The starting design was an antibody Fv, modelled against a DUF5745 domain-containing protein from Emiliania huxleyi.

Starting design: VH: QVQLKESGPGILQPSQTLSLTCSFSGFSPDEGLVGVSWIRQPSGKGLEWLAHIFSEENIYYNPSLKSRLKISKDTSNNQVFLKITSVDTADTATYYCVQQEDGYWGQGTSVTVSS VL: DIVLTQSPGSLAVSLGQRATISCRASESLLSFNLNLLHWYQQKPGQPPKLLIYRGSERASGIPDRFSGSGSRTDFTLTINPVEADDVATYYCQQLKKVPITFGAGTKLEIK

Target, possibly one domain of the protein: MSTTQIALDRINAVLNAAGLDDTIFSLRDANSSLFLLLFKKLFARTLPGVQAAPVGEQEHAANYEVLLRAIGDDVLGMDLSHLSPTQLAAGELAPLCNLAEIFSE

Modelled complex:
């Protein structure tokens, strides 16, 4: 099973578990807005300082930075520094797969 | 270069099971292109999505046809299969396998269910 | 199920003129700030060919005269200028949720 298949399977499973009926068919659709919505649905809170309609990789990376801080510092108490906001915003496969795994738990 | 090719029986009789094969090639080892849909089109009519497979554990069916559909895949041979049970003349169509992410379609295989 | 309503069912346009095709969805196709609506071109005897994805992004190798616009429920495919090679049937498709659905198609002819 490819890393791409694993990431898509995890993301779609988490969307379903969060009560969302959306399905993604491409990792290009797995952006900061998707994960922020998952955070909101799973933890019943919104994050200040995020762009609601981010444009370009830099705004997505800024959203990921806020998201990772909230997950790591506020929710899990874990060091997530191995997940790069810029790599996530660029759509890099390994960080997306890792982030999807975190949300699966 | 990505290629998908459908094969099927051509002609069936009502009540038989339609078995379709999608063979694909030209994908890189990153395997981001392995999710496959089956879509059909009766002659001169619109398009109807039937099923999609990401993995054997992540399969979606059109609910209107779900009881008659089975999709599966053989990753070692780069093939995806669709079975449609209890066919009738309404199942007469061209059947396509489709990689949805980049919009790659096979040439289609014609299936006629004759009375 | 998300219903996609295309209009018109057919149109005839002179060479060099603008053709405009509409697709309306029964519910918003906006997910994660992406409009999950695609446009296909299909010529007789051929499979559909992807023209536009996510409402407005041209697929690889598609010329600038094809453009998509719109958001949420209302989408437009524009062909400007129309060329003889554009005689085809055009479909919109949504990929927001299953079942995946298509519009009924719009046939473009040269008058």

All structures and effects on binding came from computation, not experiment. Numbering is sequential along each chain. Binder residues are labelled heavy or light, and all others belong to the target.

The Fv sat across a target loop and neighbouring helices. Heavy His52 and Phe54 and light Leu95 and Ile100 gathered around Phe25, while light Phe32 lay against Leu15, Ile24, Leu34 and Leu37. Heavy Ser55 and Asn58 hydrogen-bonded to Asp9. Salt bridges joined heavy Asp102 to Arg28, light Arg54 to Asp29, and light Lys97 to Asp21. Each new design was made from, and compared with, the best so far, called the incumbent.

## Design 1: heavy Y60H

Predicted affinity increased following heavy Y60H, and this design became the incumbent. In CDR-H2, heavy Tyr60 had rested against Thr23, whereas the smaller histidine made no lasting target contact. Heavy Phe54 also lost its packing with Leu8. These losses did not explain the gain, though they suggested that the tyrosine contact was dispensable.

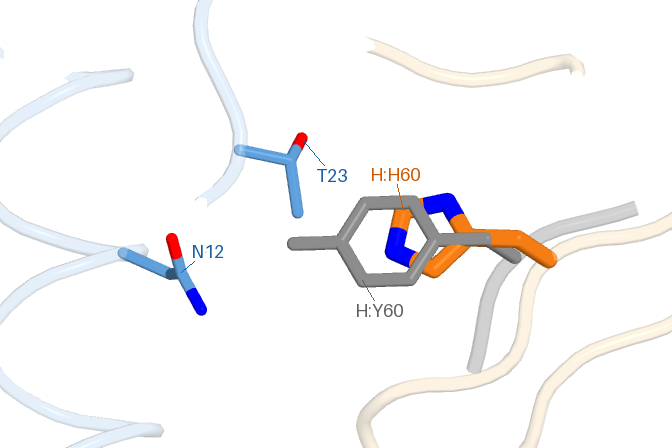
Heavy Y60H near Asn12 and Thr23, with the old side chain gray, the new one orange and target residues blue. Here and below, any dashes link polar atoms that lie close in one sampled model; only those that persist from model to model count as bonds in the text.

## Design 2: light F32W and L34F

Light F32W with L34F pushed predicted binding sharply downward. In CDR-L1, light Phe32 had occupied a largely hydrophobic patch, and light Leu34 had leaned on Asp29. The larger rings may have crowded the site, but the variant could not be placed reliably, and neither replacement could be blamed alone.

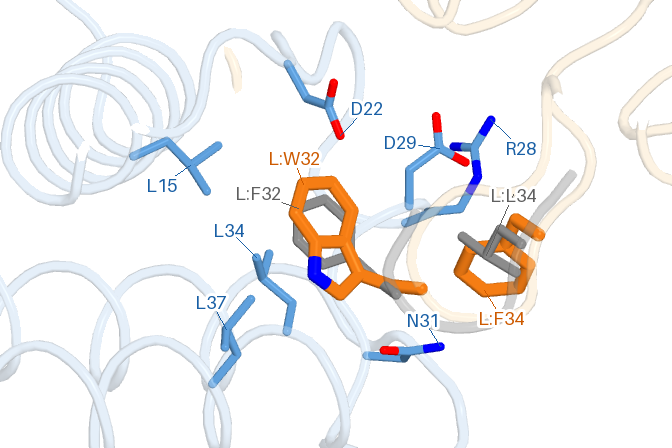
Light F32W and L34F near Leu15, Asp29, Leu34 and Leu37.

## Design 3: light F32L

The binder bearing light F32L was predicted to hold the target far less well than the incumbent. Its placement was again uncertain. Leucine kept the hydrophobic character, so the patch around Leu34 and Leu37 probably required the size and flat shape of the phenyl ring as well.

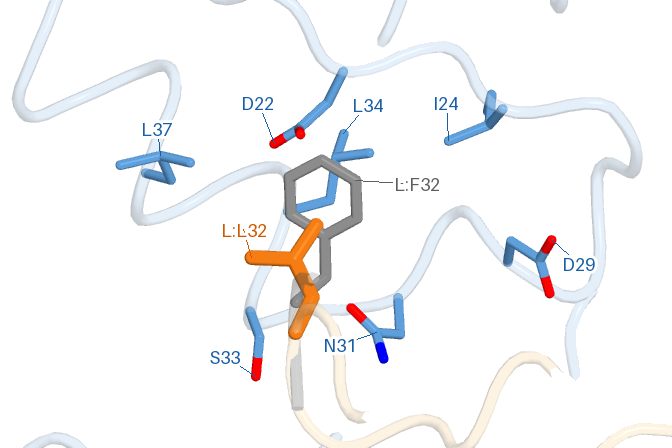
Light F32L beside Ile24, Leu34 and Leu37.

## Design 4: light V98S and I100F

Computed affinity decreased following light V98S and I100F. In CDR-L3, valine had grazed Thr23 and Phe25, and serine kept no steady contact. The new phenylalanine met Phe25, as isoleucine had. Heavy Phe54 gained packing with Leu8 and Ile24, and heavy Asp30 a backbone hydrogen bond to Thr4, but light Lys97 lost its packing with Asp21. The bulkier ring may have shifted the fit, although the replacements were not separated.

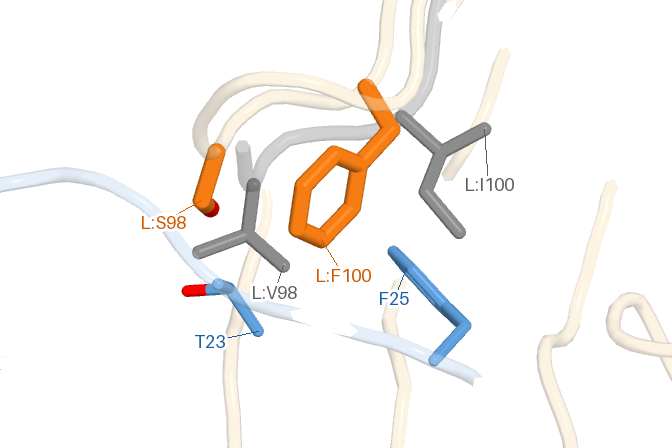
Light V98S and I100F beside Thr23 and Phe25.

## Design 5: light F32M and L34P

Light F32M with L34P drove modelled binding steeply downward, leaving no trustworthy arrangement of the complex. Flexible methionine lacked the ring that had lain on the leucine patch, and proline may have distorted the loop beside Asp29. Either could have contributed.

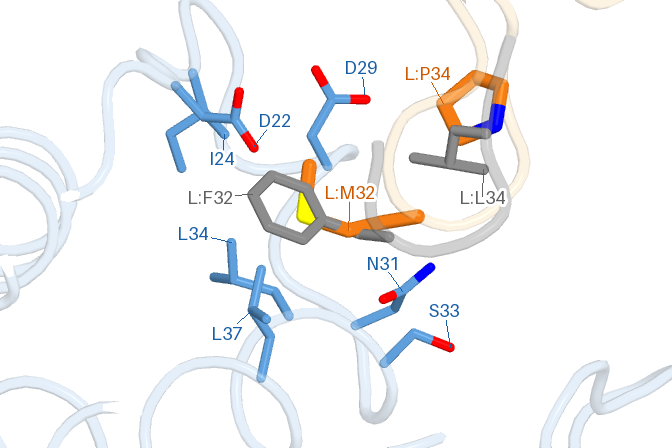
Light F32M and L34P near Asp29, Leu34 and Leu37.

## Design 6: heavy S28P

With heavy S28P, the binder was expected to hold about as well as the incumbent, which stayed in place. Neither serine nor proline consistently reached the target from this CDR-H1 position. Elsewhere, heavy Glu101 gained packing with Arg28, and heavy Val34 lost its contact with Leu8.

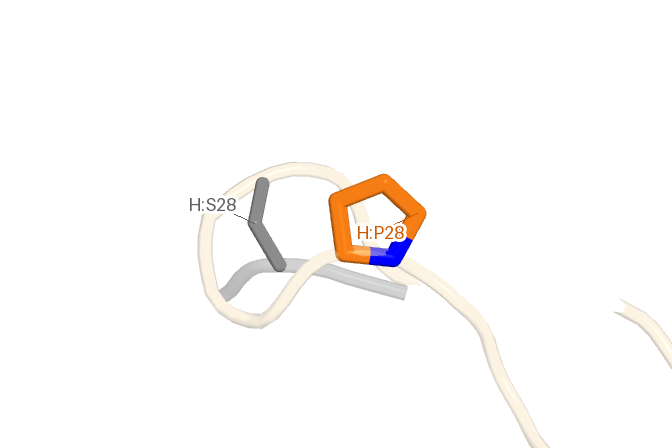
Heavy S28P, with no target residue close enough to be drawn.

## Design 7: light N33D

Predicted affinity was roughly maintained following light N33D, which was not kept. Aspartate preserved the hydrogen bond to Ser33 and the packing with Ala53. Lacking asparagine's amide donor, it lost the bond to the Ala52 backbone, but it added packing with Ser33. The Ala52 bond therefore appeared nonessential.

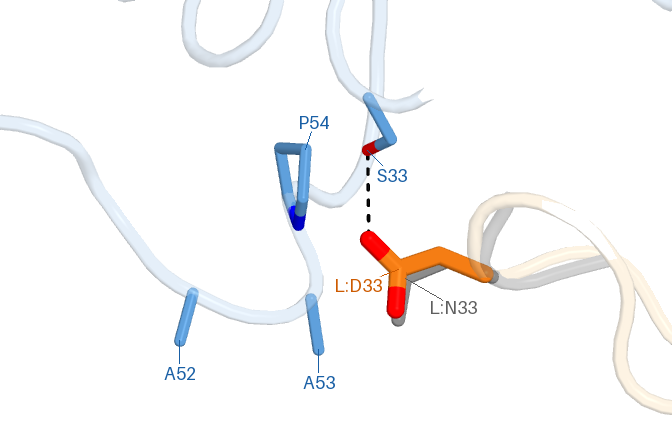
Light N33D beside Ser33, Ala52 and Ala53.

## Design 8: heavy V34A and E101A

Heavy V34A with E101A moved predicted binding upward, and both replacements joined Y60H in the new incumbent. Heavy Val34 had pressed on Thr4 and Leu8, which alanine only brushed. In CDR-H3, heavy Ala101 kept glutamate's packing with Ser26 and its backbone hydrogen bond to Arg28, neither of which needed a carboxylate. Trimming may have eased crowding or spared the cost of burying a charge, but the gain belonged to the pair.

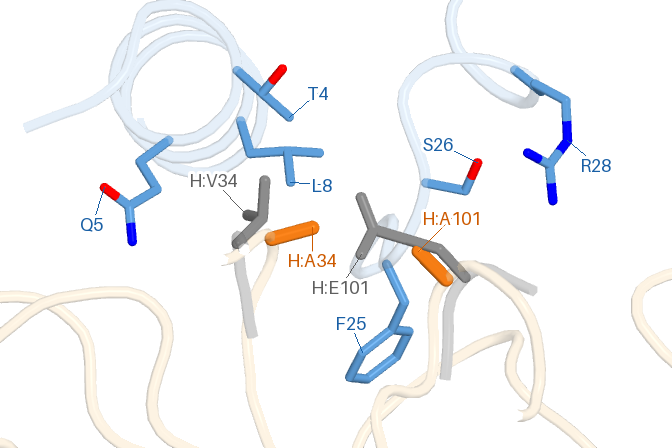
Heavy V34A and E101A near Thr4, Leu8, Ser26 and Arg28.

## Design 9: heavy D102N and light L36K

The binder carrying heavy D102N and light L36K was modelled as roughly matching the incumbent, and was set aside. Neutral asparagine reduced the salt bridge with Arg28 to a hydrogen bond. Light Leu36 had scarcely reached Asp29, whereas lysine lay against it and formed a salt bridge. Light Arg54 lost its packing with Arg28. The changes might have cancelled, or each might have mattered little.

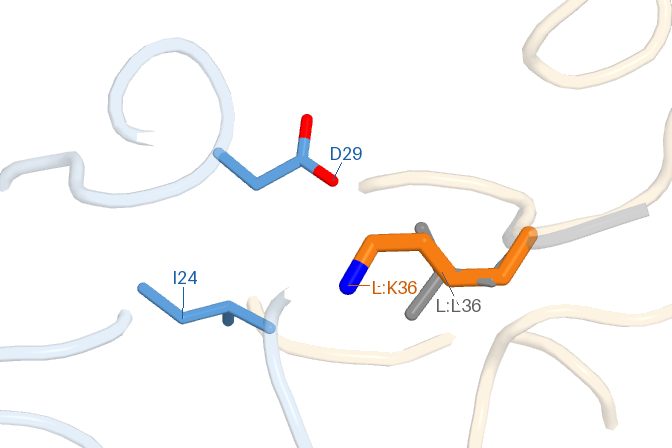
Light L36K beside Ile24 and Asp29.

## Design 10: heavy S28P and D102N

Computed affinity held about level following heavy S28P and D102N, so the incumbent remained. Proline again stayed clear of the target, and asparagine again hydrogen-bonded to Arg28. With no new salt bridge to compensate, this suggested that the charge on heavy Asp102 contributed little.

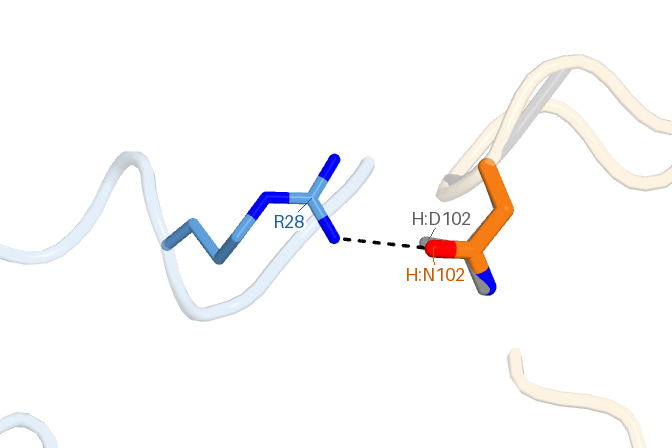
Heavy D102N beside Arg28.

## Design 11: heavy D30S and light F32L

Heavy D30S with light F32L sent predicted binding far downward, and no dependable binding geometry emerged. Heavy Asp30 had made a main-chain hydrogen bond with Thr3, which serine could in principle also make. Light F32L alone had already caused a large drop, so the missing ring was the likelier cause.

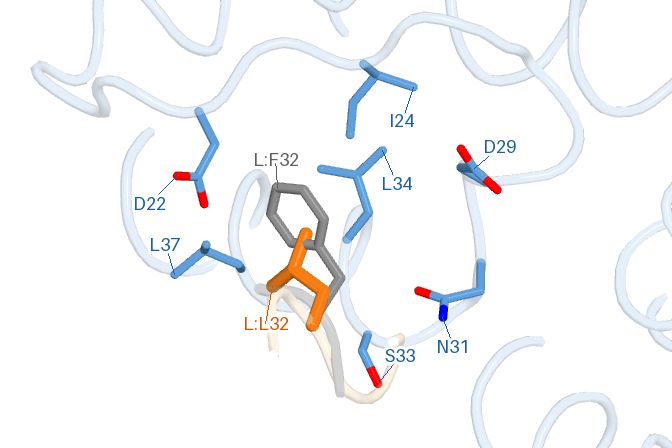
Light F32L near Ile24, Ser33, Leu34 and Leu37.

## Design 12: heavy A34T and light N33I

The binder bearing heavy A34T and light N33I was predicted to attach much more weakly than the incumbent. Threonine settled against Thr4. Isoleucine touched Ser33 and Pro54 but could not make asparagine's hydrogen bonds to Ser33 and Ala52. Light Phe32 gained contact with Leu20, while backbone bonds from heavy Glu31 to Ser2 and heavy Ala101 to Arg28 disappeared. Since aspartate had been tolerated, losing the polar link to Ser33 was a plausible cause, though threonine's share was unknown.

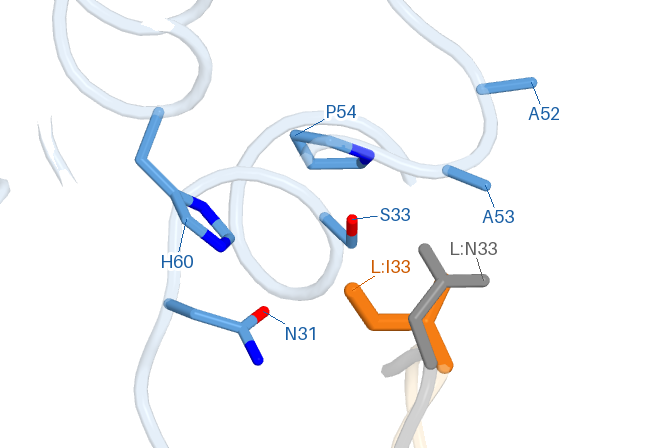
Light N33I beside Ser33, Ala52 and Pro54.

## Design 13: heavy E31I and light S31N

Modelled affinity fell following heavy E31I and light S31N. In CDR-H1, isoleucine retained glutamate's backbone hydrogen bond to Ser2. In CDR-L1, asparagine bonded to Asp22, as serine had. The contacts thus offered no explanation for the decline.

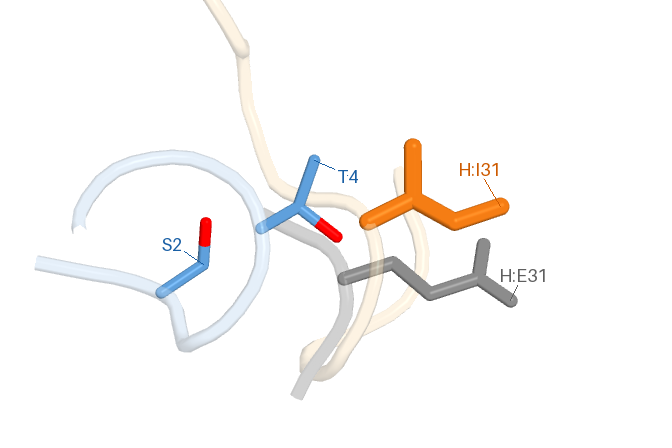
Heavy E31I beside Ser2 and Thr4.

## Design 14: heavy A34L and light L36K

Heavy A34L with light L36K left predicted binding essentially unmoved, and neither was retained. Despite its size, leucine only skimmed Thr4 and Gln5, while lysine again paired with Asp29. Tolerance of leucine argued against a strict need for a small side chain at heavy position 34.

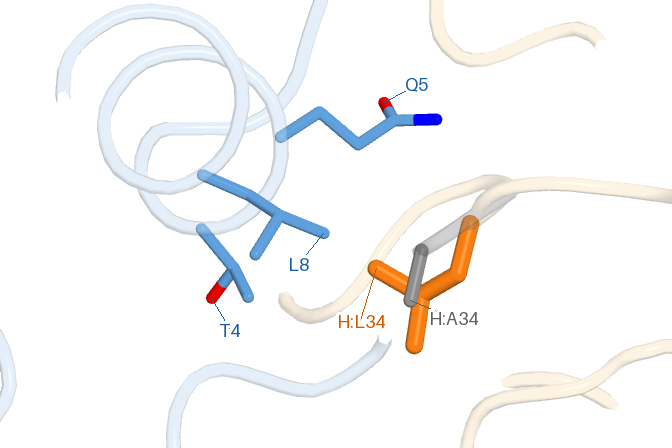
Heavy A34L near Thr4, Gln5 and Leu8.

## Design 15: light L36K

With light L36K alone, the binder was expected to grip about as well as the incumbent, which stood. Lysine formed its salt bridge with Asp29, and light Arg54 again lost its packing with Arg28. Asp29 already had that arginine as a partner, so another positive charge may have added little.

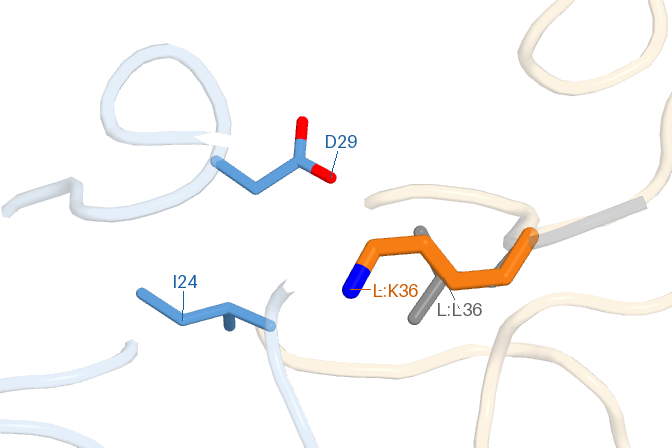
Light L36K near Ile24 and Asp29.

## Design 16: heavy D102N

Predicted affinity was approximately maintained following heavy D102N, which was not adopted. The salt bridge with Arg28 again became a hydrogen bond, suggesting that a neutral polar partner sufficed.

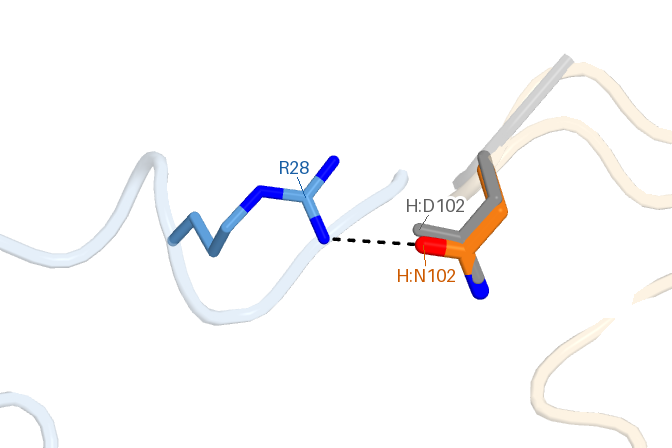
Heavy D102N next to Arg28.

## What the target favored

Design 8, carrying heavy Y60H, V34A and E101A, was the best overall. Its predicted binding was far better than the starting design's, although its modelled interface was only moderately certain.

Final design: VH: QVQLKESGPGILQPSQTLSLTCSFSGFSPDEGLAGVSWIRQPSGKGLEWLAHIFSEENIHYNPSLKSRLKISKDTSNNQVFLKITSVDTADTATYYCVQQADGYWGQGTSVTVSS VL: DIVLTQSPGSLAVSLGQRATISCRASESLLSFNLNLLHWYQQKPGQPPKLLIYRGSERASGIPDRFSGSGSRTDFTLTINPVEADDVATYYCQQLKKVPITFGAGTKLEIK

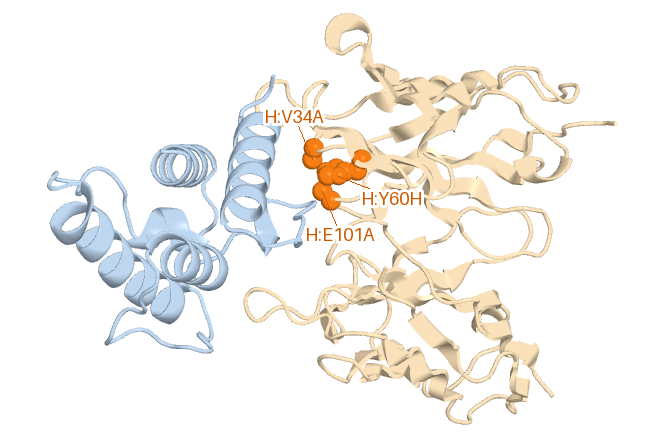
The final complex, with the target pale blue, the binder pale orange and side chains that differ from the start as orange spheres.

The predictions most clearly favored phenylalanine at light position 32, against Leu15, Leu34 and Leu37. Next to it, they favored a hydrogen-bonding side chain, asparagine or aspartate, at light position 33, facing Ser33. Phe25 remained enclosed by heavy His52, Phe54 and Gln100 and light Leu95 and Ile100. Heavy Ser55 and Asn58 supplied polar partners for Asp9, and light Arg54 and Lys97 supplied positive charges for Asp29 and Asp21, although these four positions were never varied.

The predictions also preferred histidine to tyrosine at heavy position 60, and alanines together at heavy positions 34 and 101. Arg28 accepted either aspartate or asparagine at heavy position 102, and an extra salt bridge to Asp29 brought no clear benefit. The change to avoid above all was replacing light Phe32. The predictions also weighed against isoleucine at light position 33 or heavy position 31, asparagine at light position 31, and serine and phenylalanine at light positions 98 and 100, though each was seen only in combination.